# A minibinder against 3-dehydroquinate dehydratase

Our target is 3-dehydroquinate dehydratase from Bacteroidota: MAVISPHHPKNGRRVTVAIDQTTNALIGDQTLCSVDERTVRFGRIFAAVKKILILNGPNLNLLGKREPTIYGNRSFVDYLKTIEAQFPDVQLHYFQSNHEGELIDKIHEHGFDFDGIVINAGAYTHTSIAIADALGAVTTPAVEVHISNVHARESYRHHSYLSPKCKGVIVGLGLTGYELAVRYLISDE

We start from this 64-residue minibinder: MSEKDRPPFQVTVDVFEEDGKPKFFVAVANLNEKVEVTPEQLDLIYRIIKEIEREFEEDLERRR

The two are predicted to dock like this:
């Protein structure tokens, strides 16, 4: 079943494309027929080291042990090693907590001097005004990530208190959603 | 599909204004939620986000 964004932005633009997994060719919406690969991917540039906080909320310490059909079989610590290898010039900090206050404290700790926050707050995404307020109070930009497409799940997962405080939201890319978020946040554009 | 070809996966990219700022929303809506994204596909998704953001920011600057 195809799941599209639950928000239909009357003041924005929506593009849906299909990617052929053998050729990487775009299928569908042709309005993006030209993408300059050189402007979005460039080699290593020696500037100030980028610092990114990856913040995981409740139960995400159990990735690789529970619900592998949804979350895959890989622990997040094993996955983090692949992100670190992909971004050798980025200082990645990882924190996971089941406790709302600890997540808030970590946001405050890094929220004024880090280059970005990647946050998957688990269930707190849908319930925590407090975490949302913390993200809004700091200057470090945040990107919200979900491993599965939460809009294909229970209806109470369709609303995010956090997304209005974030630069964007990534759902349904599995663990590689974290990589996309890091790539976005370290971009100078 | 996995033994021959995997089906195309769909990426929906929304860029919209919220509180005067551009925001993005990226969703992958595959019938099989076990989508494996290659590094090349991830780069393509990233480039799509940036291109749409650029177009959206240009439209905002031309707003009447």
């Amino acid at each position: 079943m195809a799941v599209i964004s639950p928000h239909h932005p009357k003041n924005g633009r929506r593009v849906t494309v299909a990617i052929d997994q053998t050729t990487n060719a775009l299928i569908g919406d042709q309005t993006l027929c030209s993408v300059d690969e050189r402007t979005v991917r460039f080699g290593r540039i020696f500037a100030a080291v980028k610092k990114i906080l990856i913040l995981n909320g409740p139960n995400l310490n159990l990735l690789g042990k529970r619900e592998p059909t949804i979350y895959g079989n890989r622990s997040f610590v094993d996955y983090l090693k692949t992100i670190e290898a992909q971004f050798p010039d980025v200082q990645l900090h990882y924190f996971q907590s089941n406790h709302e206050g600890e997540l808030i404290d970590k946001i405050h700790e890094h929220g004024f001097d880090f280059d970005g926050i990647v946050i998957n707050a688990g269930a707190y995404t849908h319930t925590s005004i407090a975490i949302a307020d913390a993200l809004g109070a700091v200057t470090t930009p945040a990107v919200e990530v979900h491993i599965s497409n939460v809009h294909a799940r229970e209806s109470y997962r369709h609303h995010s208190y956090l997304s209005p405080k974030c630069k964007g939201v990534i759902v349904g890319l599995g663990l590689t959603g974290y990589e996309l978020a890091v790539r976005y946040l370290i971009s100078d554009e | 599909m996995s033994e021959k070809d995997r089906p195309p996966f769909q990426v929906t990219v929304d860029v919209f204004e919220e509180d005067g700022k551009p925001k993005f929303f990226v969703a992958v809506a595959n019938l099989n939620e076990k989508v494996e994204v290659t590094p090349e596909q991830l780069d393509l998704i990233y480039r799509i986000i940036k291109e749409i953001e650029r177009e959206f920011e240009e439209d905002l600057e031309r707003r009447r």

Let's walk around the site. The binder's first strand pairs with target R13 to I19, and its second with target K167 to V171. Its helix lies against L180, R183 and Y184 of a target helix and extends toward target G12. Every structure here, and every rise, fall or tie in binding, is computed rather than measured.

## The first strand and the loop before it

The starting sequence is our working design, and we begin with Q10T. Binder Q10, in the first strand, rests against target A18. For this variant, predicted binding strength holds about steady. The threonine only grazes target T16, V17 and A18, so the glutamine's contact seems dispensable. We keep Q10.

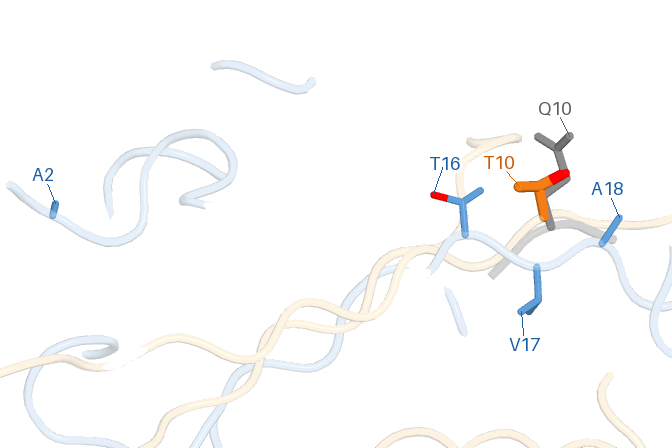
Q10T near target T16, V17 and A18, with the old side chain gray, the new one orange and target residues blue. Each close-up shows one of several predicted models, with close polar atoms joined by dashes; the description keeps to bonds found in a majority of the models.

Next is P7S/E40T. In the binder's loop, the P7 backbone hydrogen-bonds to target Q21; in its helix, E40 brushes target N24. Computed against the working design, the outcome is strongly negative, and no reliable bound arrangement emerges. Proline's rigidity may help shape the loop, but this pair cannot isolate that effect.

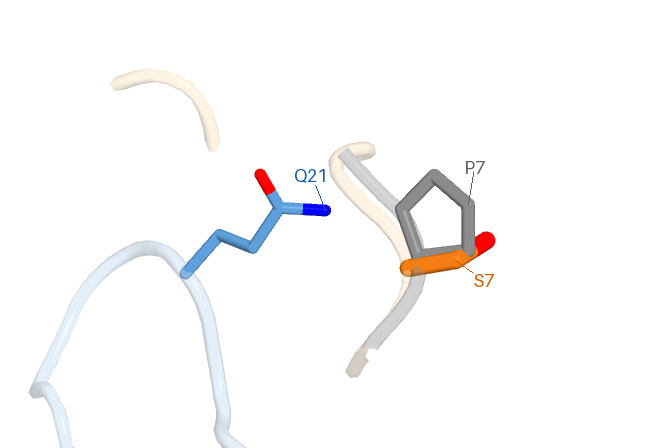
P7S beside target Q21, with the variant laid onto the earlier design's pose.

## The helix and its neighbouring strands

F56A removes a ring that sits against target G12, late in the binder helix. It leaves the modelled hold on the target looser. The alanine only skims target R13, although binder I45 gains contact with target L173, and binder E51 with target V35. A methyl group may simply be too small here.

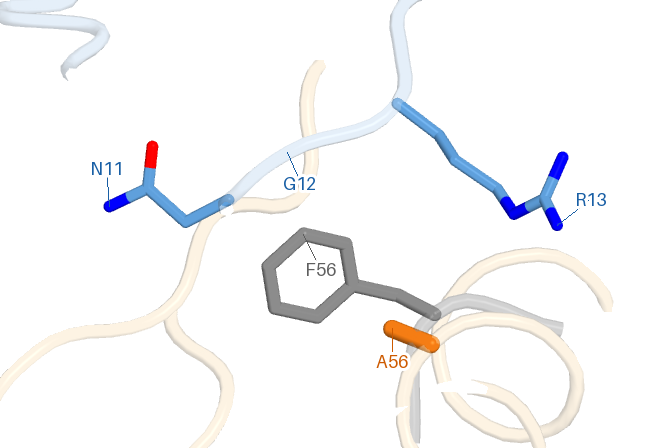
F56A with target N11, G12 and R13.

Now consider F24V/A29L. Binder F24, on the second strand, nestles among target V143, K167, G168, I170 and Y184, while binder loop residue A29 grazes target I4. After these mutations, we expect a loss in affinity.

The valine keeps the backbone hydrogen bonds to target K167 and V169, but of the ring's packing partners only Y184 remains. Binder Y46 and K50 lose their contact with target Y184, and the new leucine meets target T16. Lost aromatic packing is a plausible cause, though neither mutation is tested alone.

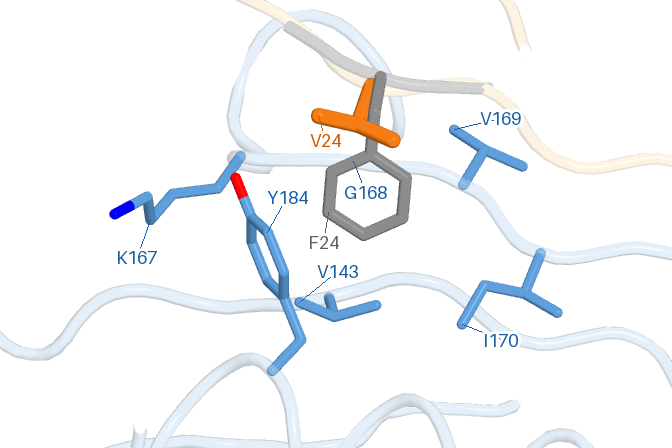
F24V among target V143, K167, G168, V169, I170 and Y184.

K50V replaces a binder helix lysine that lies against target Y184. For this variant, predicted binding strength shrinks sharply. The valine makes only faint contact with target E189. It probably lacks the reach to cover the tyrosine, and its beta branching is less suited to a helix.

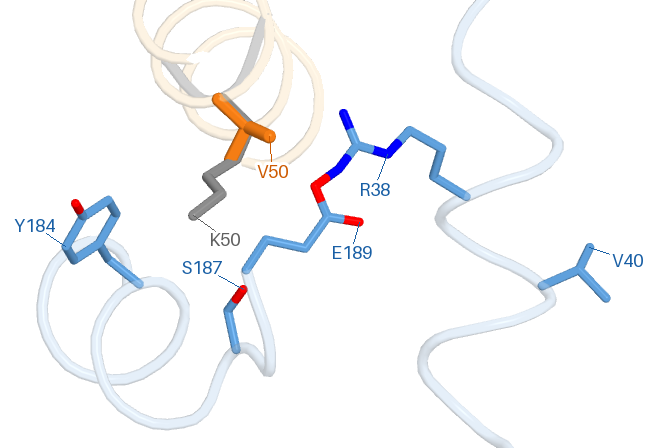
K50V with target Y184, S187 and E189.

D5T/E17P changes binder D5, a loop residue with no lasting target contact, and binder E17, which brushes target N11 from the first strand. The computed outcome is essentially flat, so the working design stands.

The proline settles against target N11 and the threonine skims target T22. Binder K23 gains a hydrogen bond to the backbone of target S163, while binder P8 leaves target I27. These small exchanges may cancel.

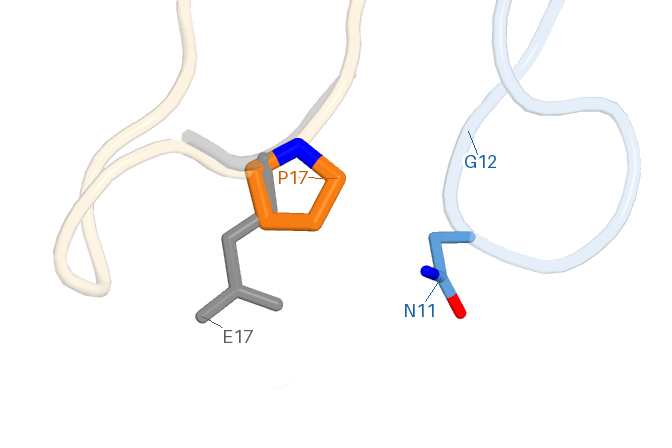
E17P next to target N11 and G12.

## Where helix meets helix

In L31I/L42F, we change binder L31, a loop residue grazing target A2, and binder L42, which leans on E179 and L180 of the target helix. The pair leaves the predicted hold far looser. There is no trustworthy bound structure to inspect, and from this variant alone either mutation could be responsible.

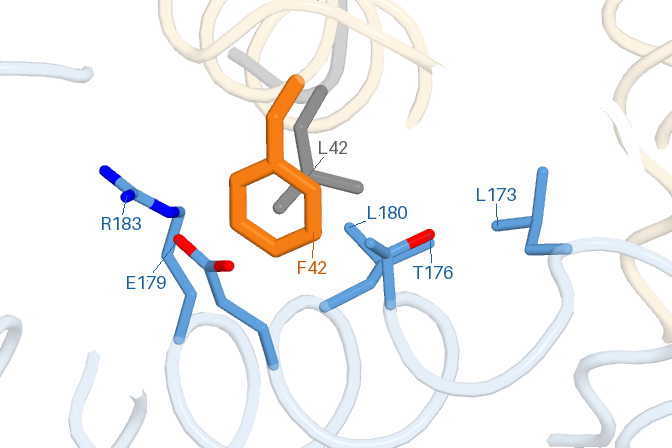
L42F from the paired variant, laid onto the earlier design's pose, near target E179, L180 and R183.

What about L42F alone, replacing that same leucine against target E179 and L180? After this mutation, the binder shows a large predicted loss in affinity and again cannot be placed reliably. So L42F is sufficient for the loss, perhaps because a rigid ring overfills the space between the helices.

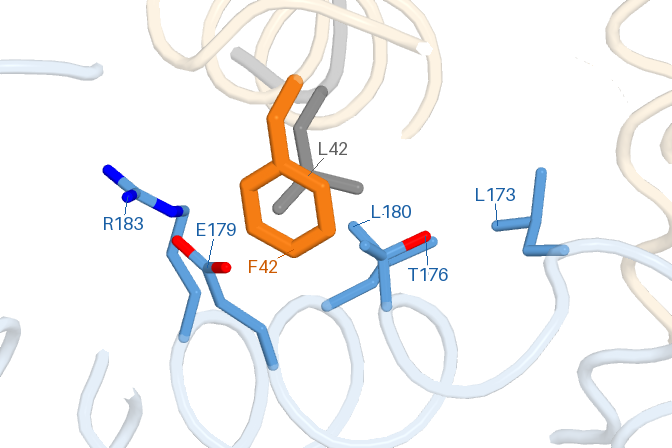
L42F alone, laid onto the earlier design's pose, near target L173, T176, E179 and L180.

R47H/K50L alters two basic residues of the binder helix: R47 lies along target V35, D36 and E37, and K50 along target Y184. The computed outcome is strongly negative, with no dependable complex. Long, positive side chains may suit the acidic residues nearby. Both variants that replace binder K50 fare badly, though here R47H could share the blame.

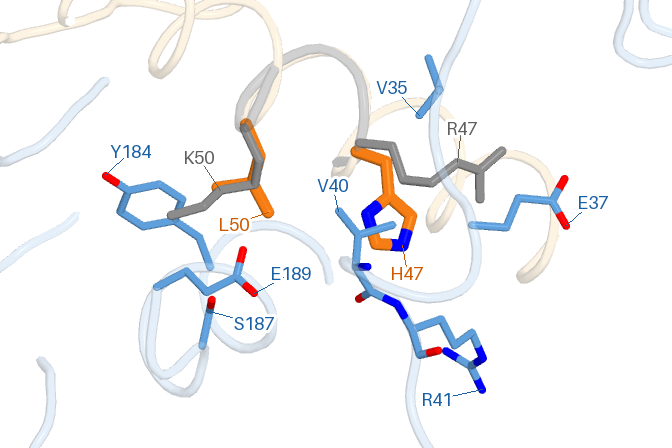
R47H/K50L, laid onto the earlier design's pose, with target V35, E37, Y184 and E189.

## Along the binder helix

E40D/I52V shortens two binder side chains: E40, which brushes target N24, and I52, which sits against target R13 and V15. This leaves the modelled hold about as it was. Both replacements keep those contacts, and binder E55 adds packing against target R13. The trimming apparently costs little, and we still work from the starting sequence.

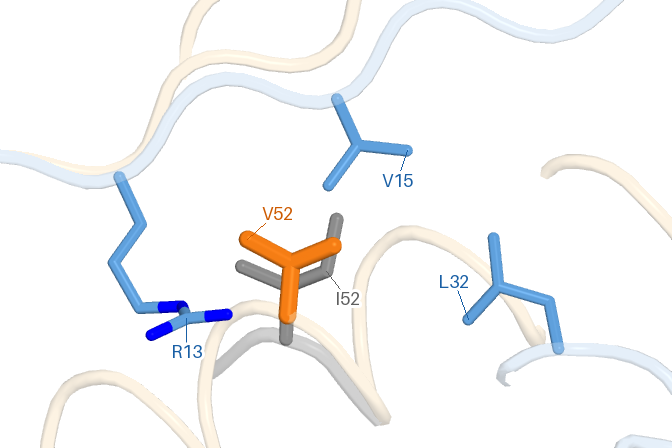
I52V with target R13, V15 and L32.

F56M returns us to the binder ring against target G12. For this variant, predicted binding strength grows, and it becomes the working design.

The methionine only grazes target N11, and binder V11 gains contact with target I19. Meanwhile, binder T12 and Q41 lose hydrogen bonds to target T16 and N24, respectively, and binder I49 leaves target L180. These contacts don't explain the gain. Given the alanine result, the position may favor a sizeable but flexible side chain.

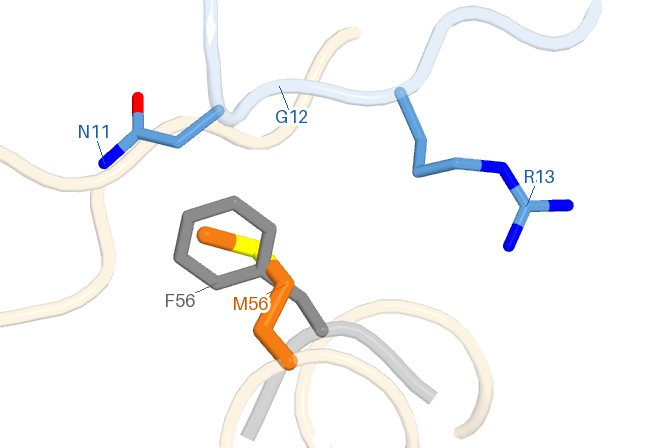
F56M with target N11, G12 and R13.

With M56 in place, we try E40A, where the binder glutamate now has no persistent target contact. The computed outcome is about flat. Alanine has no steady partner either, which suggests that this position contributes little. Elsewhere, binder F25 meets target H151 and binder V11 leaves target I19. We retain E40.

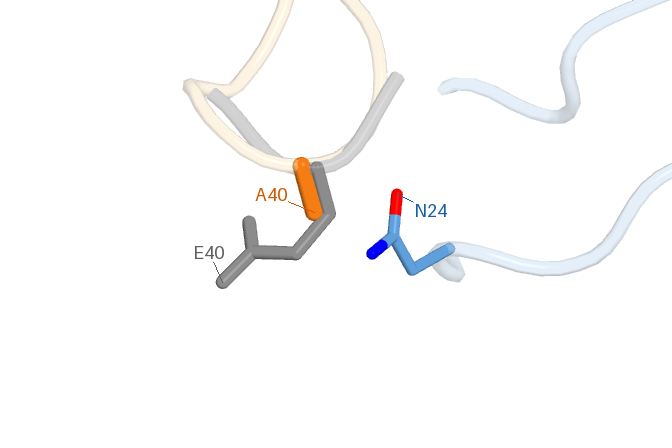
E40A shown with target N24.

L44V shortens a binder leucine resting on target L26. It leaves the predicted hold roughly unchanged and is not carried forward. Valine still reaches target L26, so the smaller hydrophobic group seems sufficient. The backbone of binder E17 also gains a hydrogen bond to target N11.

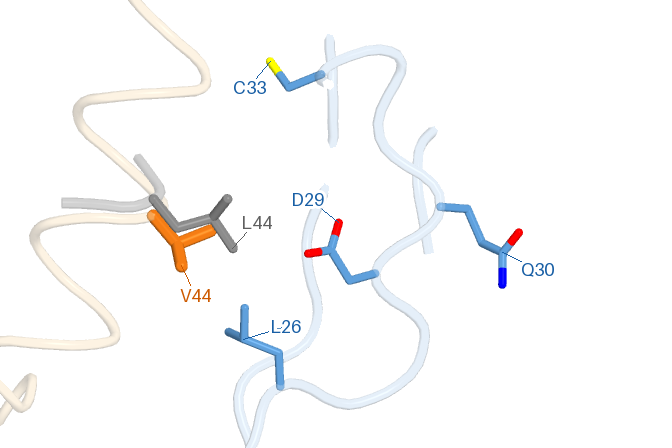
L44V with target L26, D29, Q30 and C33.

## Around the target strand from R13 to I19

F16Y adds a hydroxyl to a ring on the binder's first strand, currently against target P6. After this mutation, we expect near parity in affinity, and F16 stays. The tyrosine skims target N11 and G12 instead. Binder R6, V11 and L31 lose packing with target Q21, I19 and A152, respectively, which suggests that those contacts are not decisive.

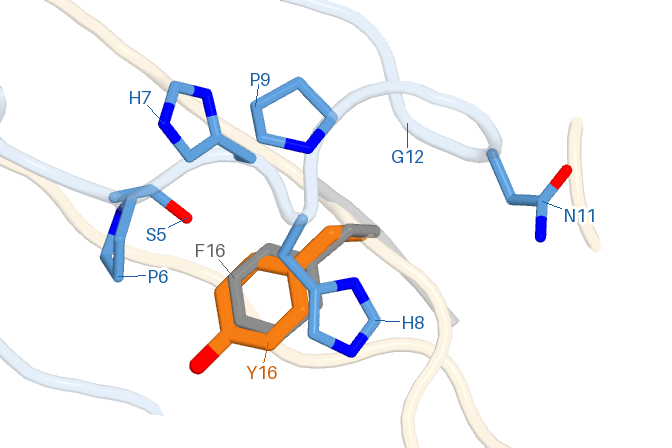
F16Y with target P6, H7, P9, N11 and G12.

Q41E/I52F changes two binder helix residues facing this strand. Q41 contacts target I19, N24 and L26, while I52 contacts target R13 and V15. For this variant, predicted binding strength grows, and both mutations join F56M in the working design.

The glutamate keeps only target I19, whereas the phenylalanine spans target R13, R14 and V15. Binder T12 regains its hydrogen bond to target T16, and binder P8 and K34 meet target D20 and Y71, respectively. Some contacts with target Q21, N149 and A152 fade. The broad ring may cover the strand better than isoleucine or valine, but we cannot credit either mutation separately.

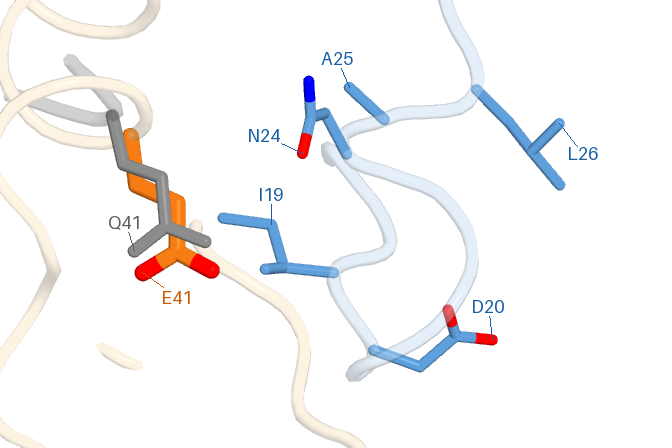
Q41E with target I19, D20, N24 and L26.

Q10V/E17D alters the binder's first strand, where Q10 now lies against target T16 and A18, and E17 pairs backbone to backbone with target N11. Computed against the working design, the outcome is strongly negative, with no credible bound structure to explain it. Aspartate's low preference for strands might matter, yet proline was tolerated there earlier, as was threonine at binder position 10. The cause stays open.

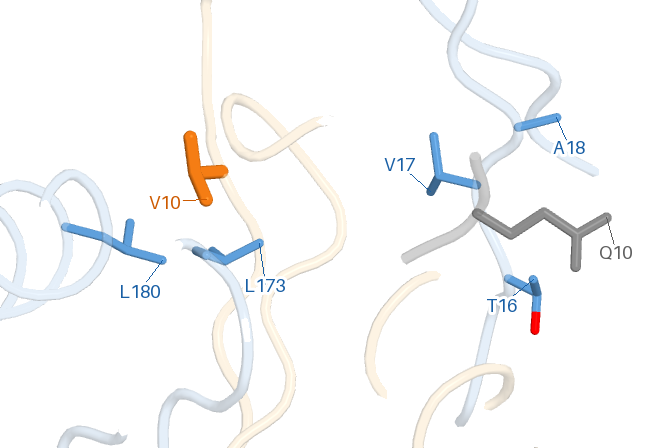
Q10V, laid onto the earlier design's pose, with target T16, V17 and A18.

## The interface as a whole

The best design by prediction carries Q41E/I52F/F56M, and its interface is modelled with confidence: MSEKDRPPFQVTVDVFEEDGKPKFFVAVANLNEKVEVTPEELDLIYRIIKEFEREMEEDLERRR

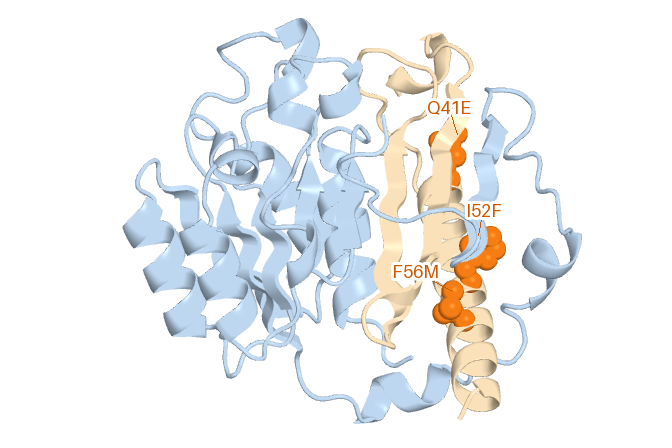
The whole final complex, target pale blue and binder pale orange, with the Q41E/I52F/F56M side chains as orange spheres.

So what does this target want? The predictions favor a binder that pairs with both target strands, through binder F9, V11, V13 and V15 on one side and F24, V26 and V28 on the other, with a large aromatic side chain probably preferred at position 24.

On the binder helix, they favor leucine at 42 against target E179 and L180, and a long lysine at 50 against target Y184. Binder D43, R47 and E55 supply modelled salt bridges to target R183, D36 and R13, respectively. Methionine is preferred at binder position 56, as is phenylalanine at 52 together with glutamate at 41, while 40 and 44 tolerate smaller residues.

The predictions argue against a phenyl ring at binder position 42, a short branched residue at 50 and alanine at 56. They also disfavor P7S/E40T, F24V/A29L, R47H/K50L and Q10V/E17D, which we can judge only as pairs.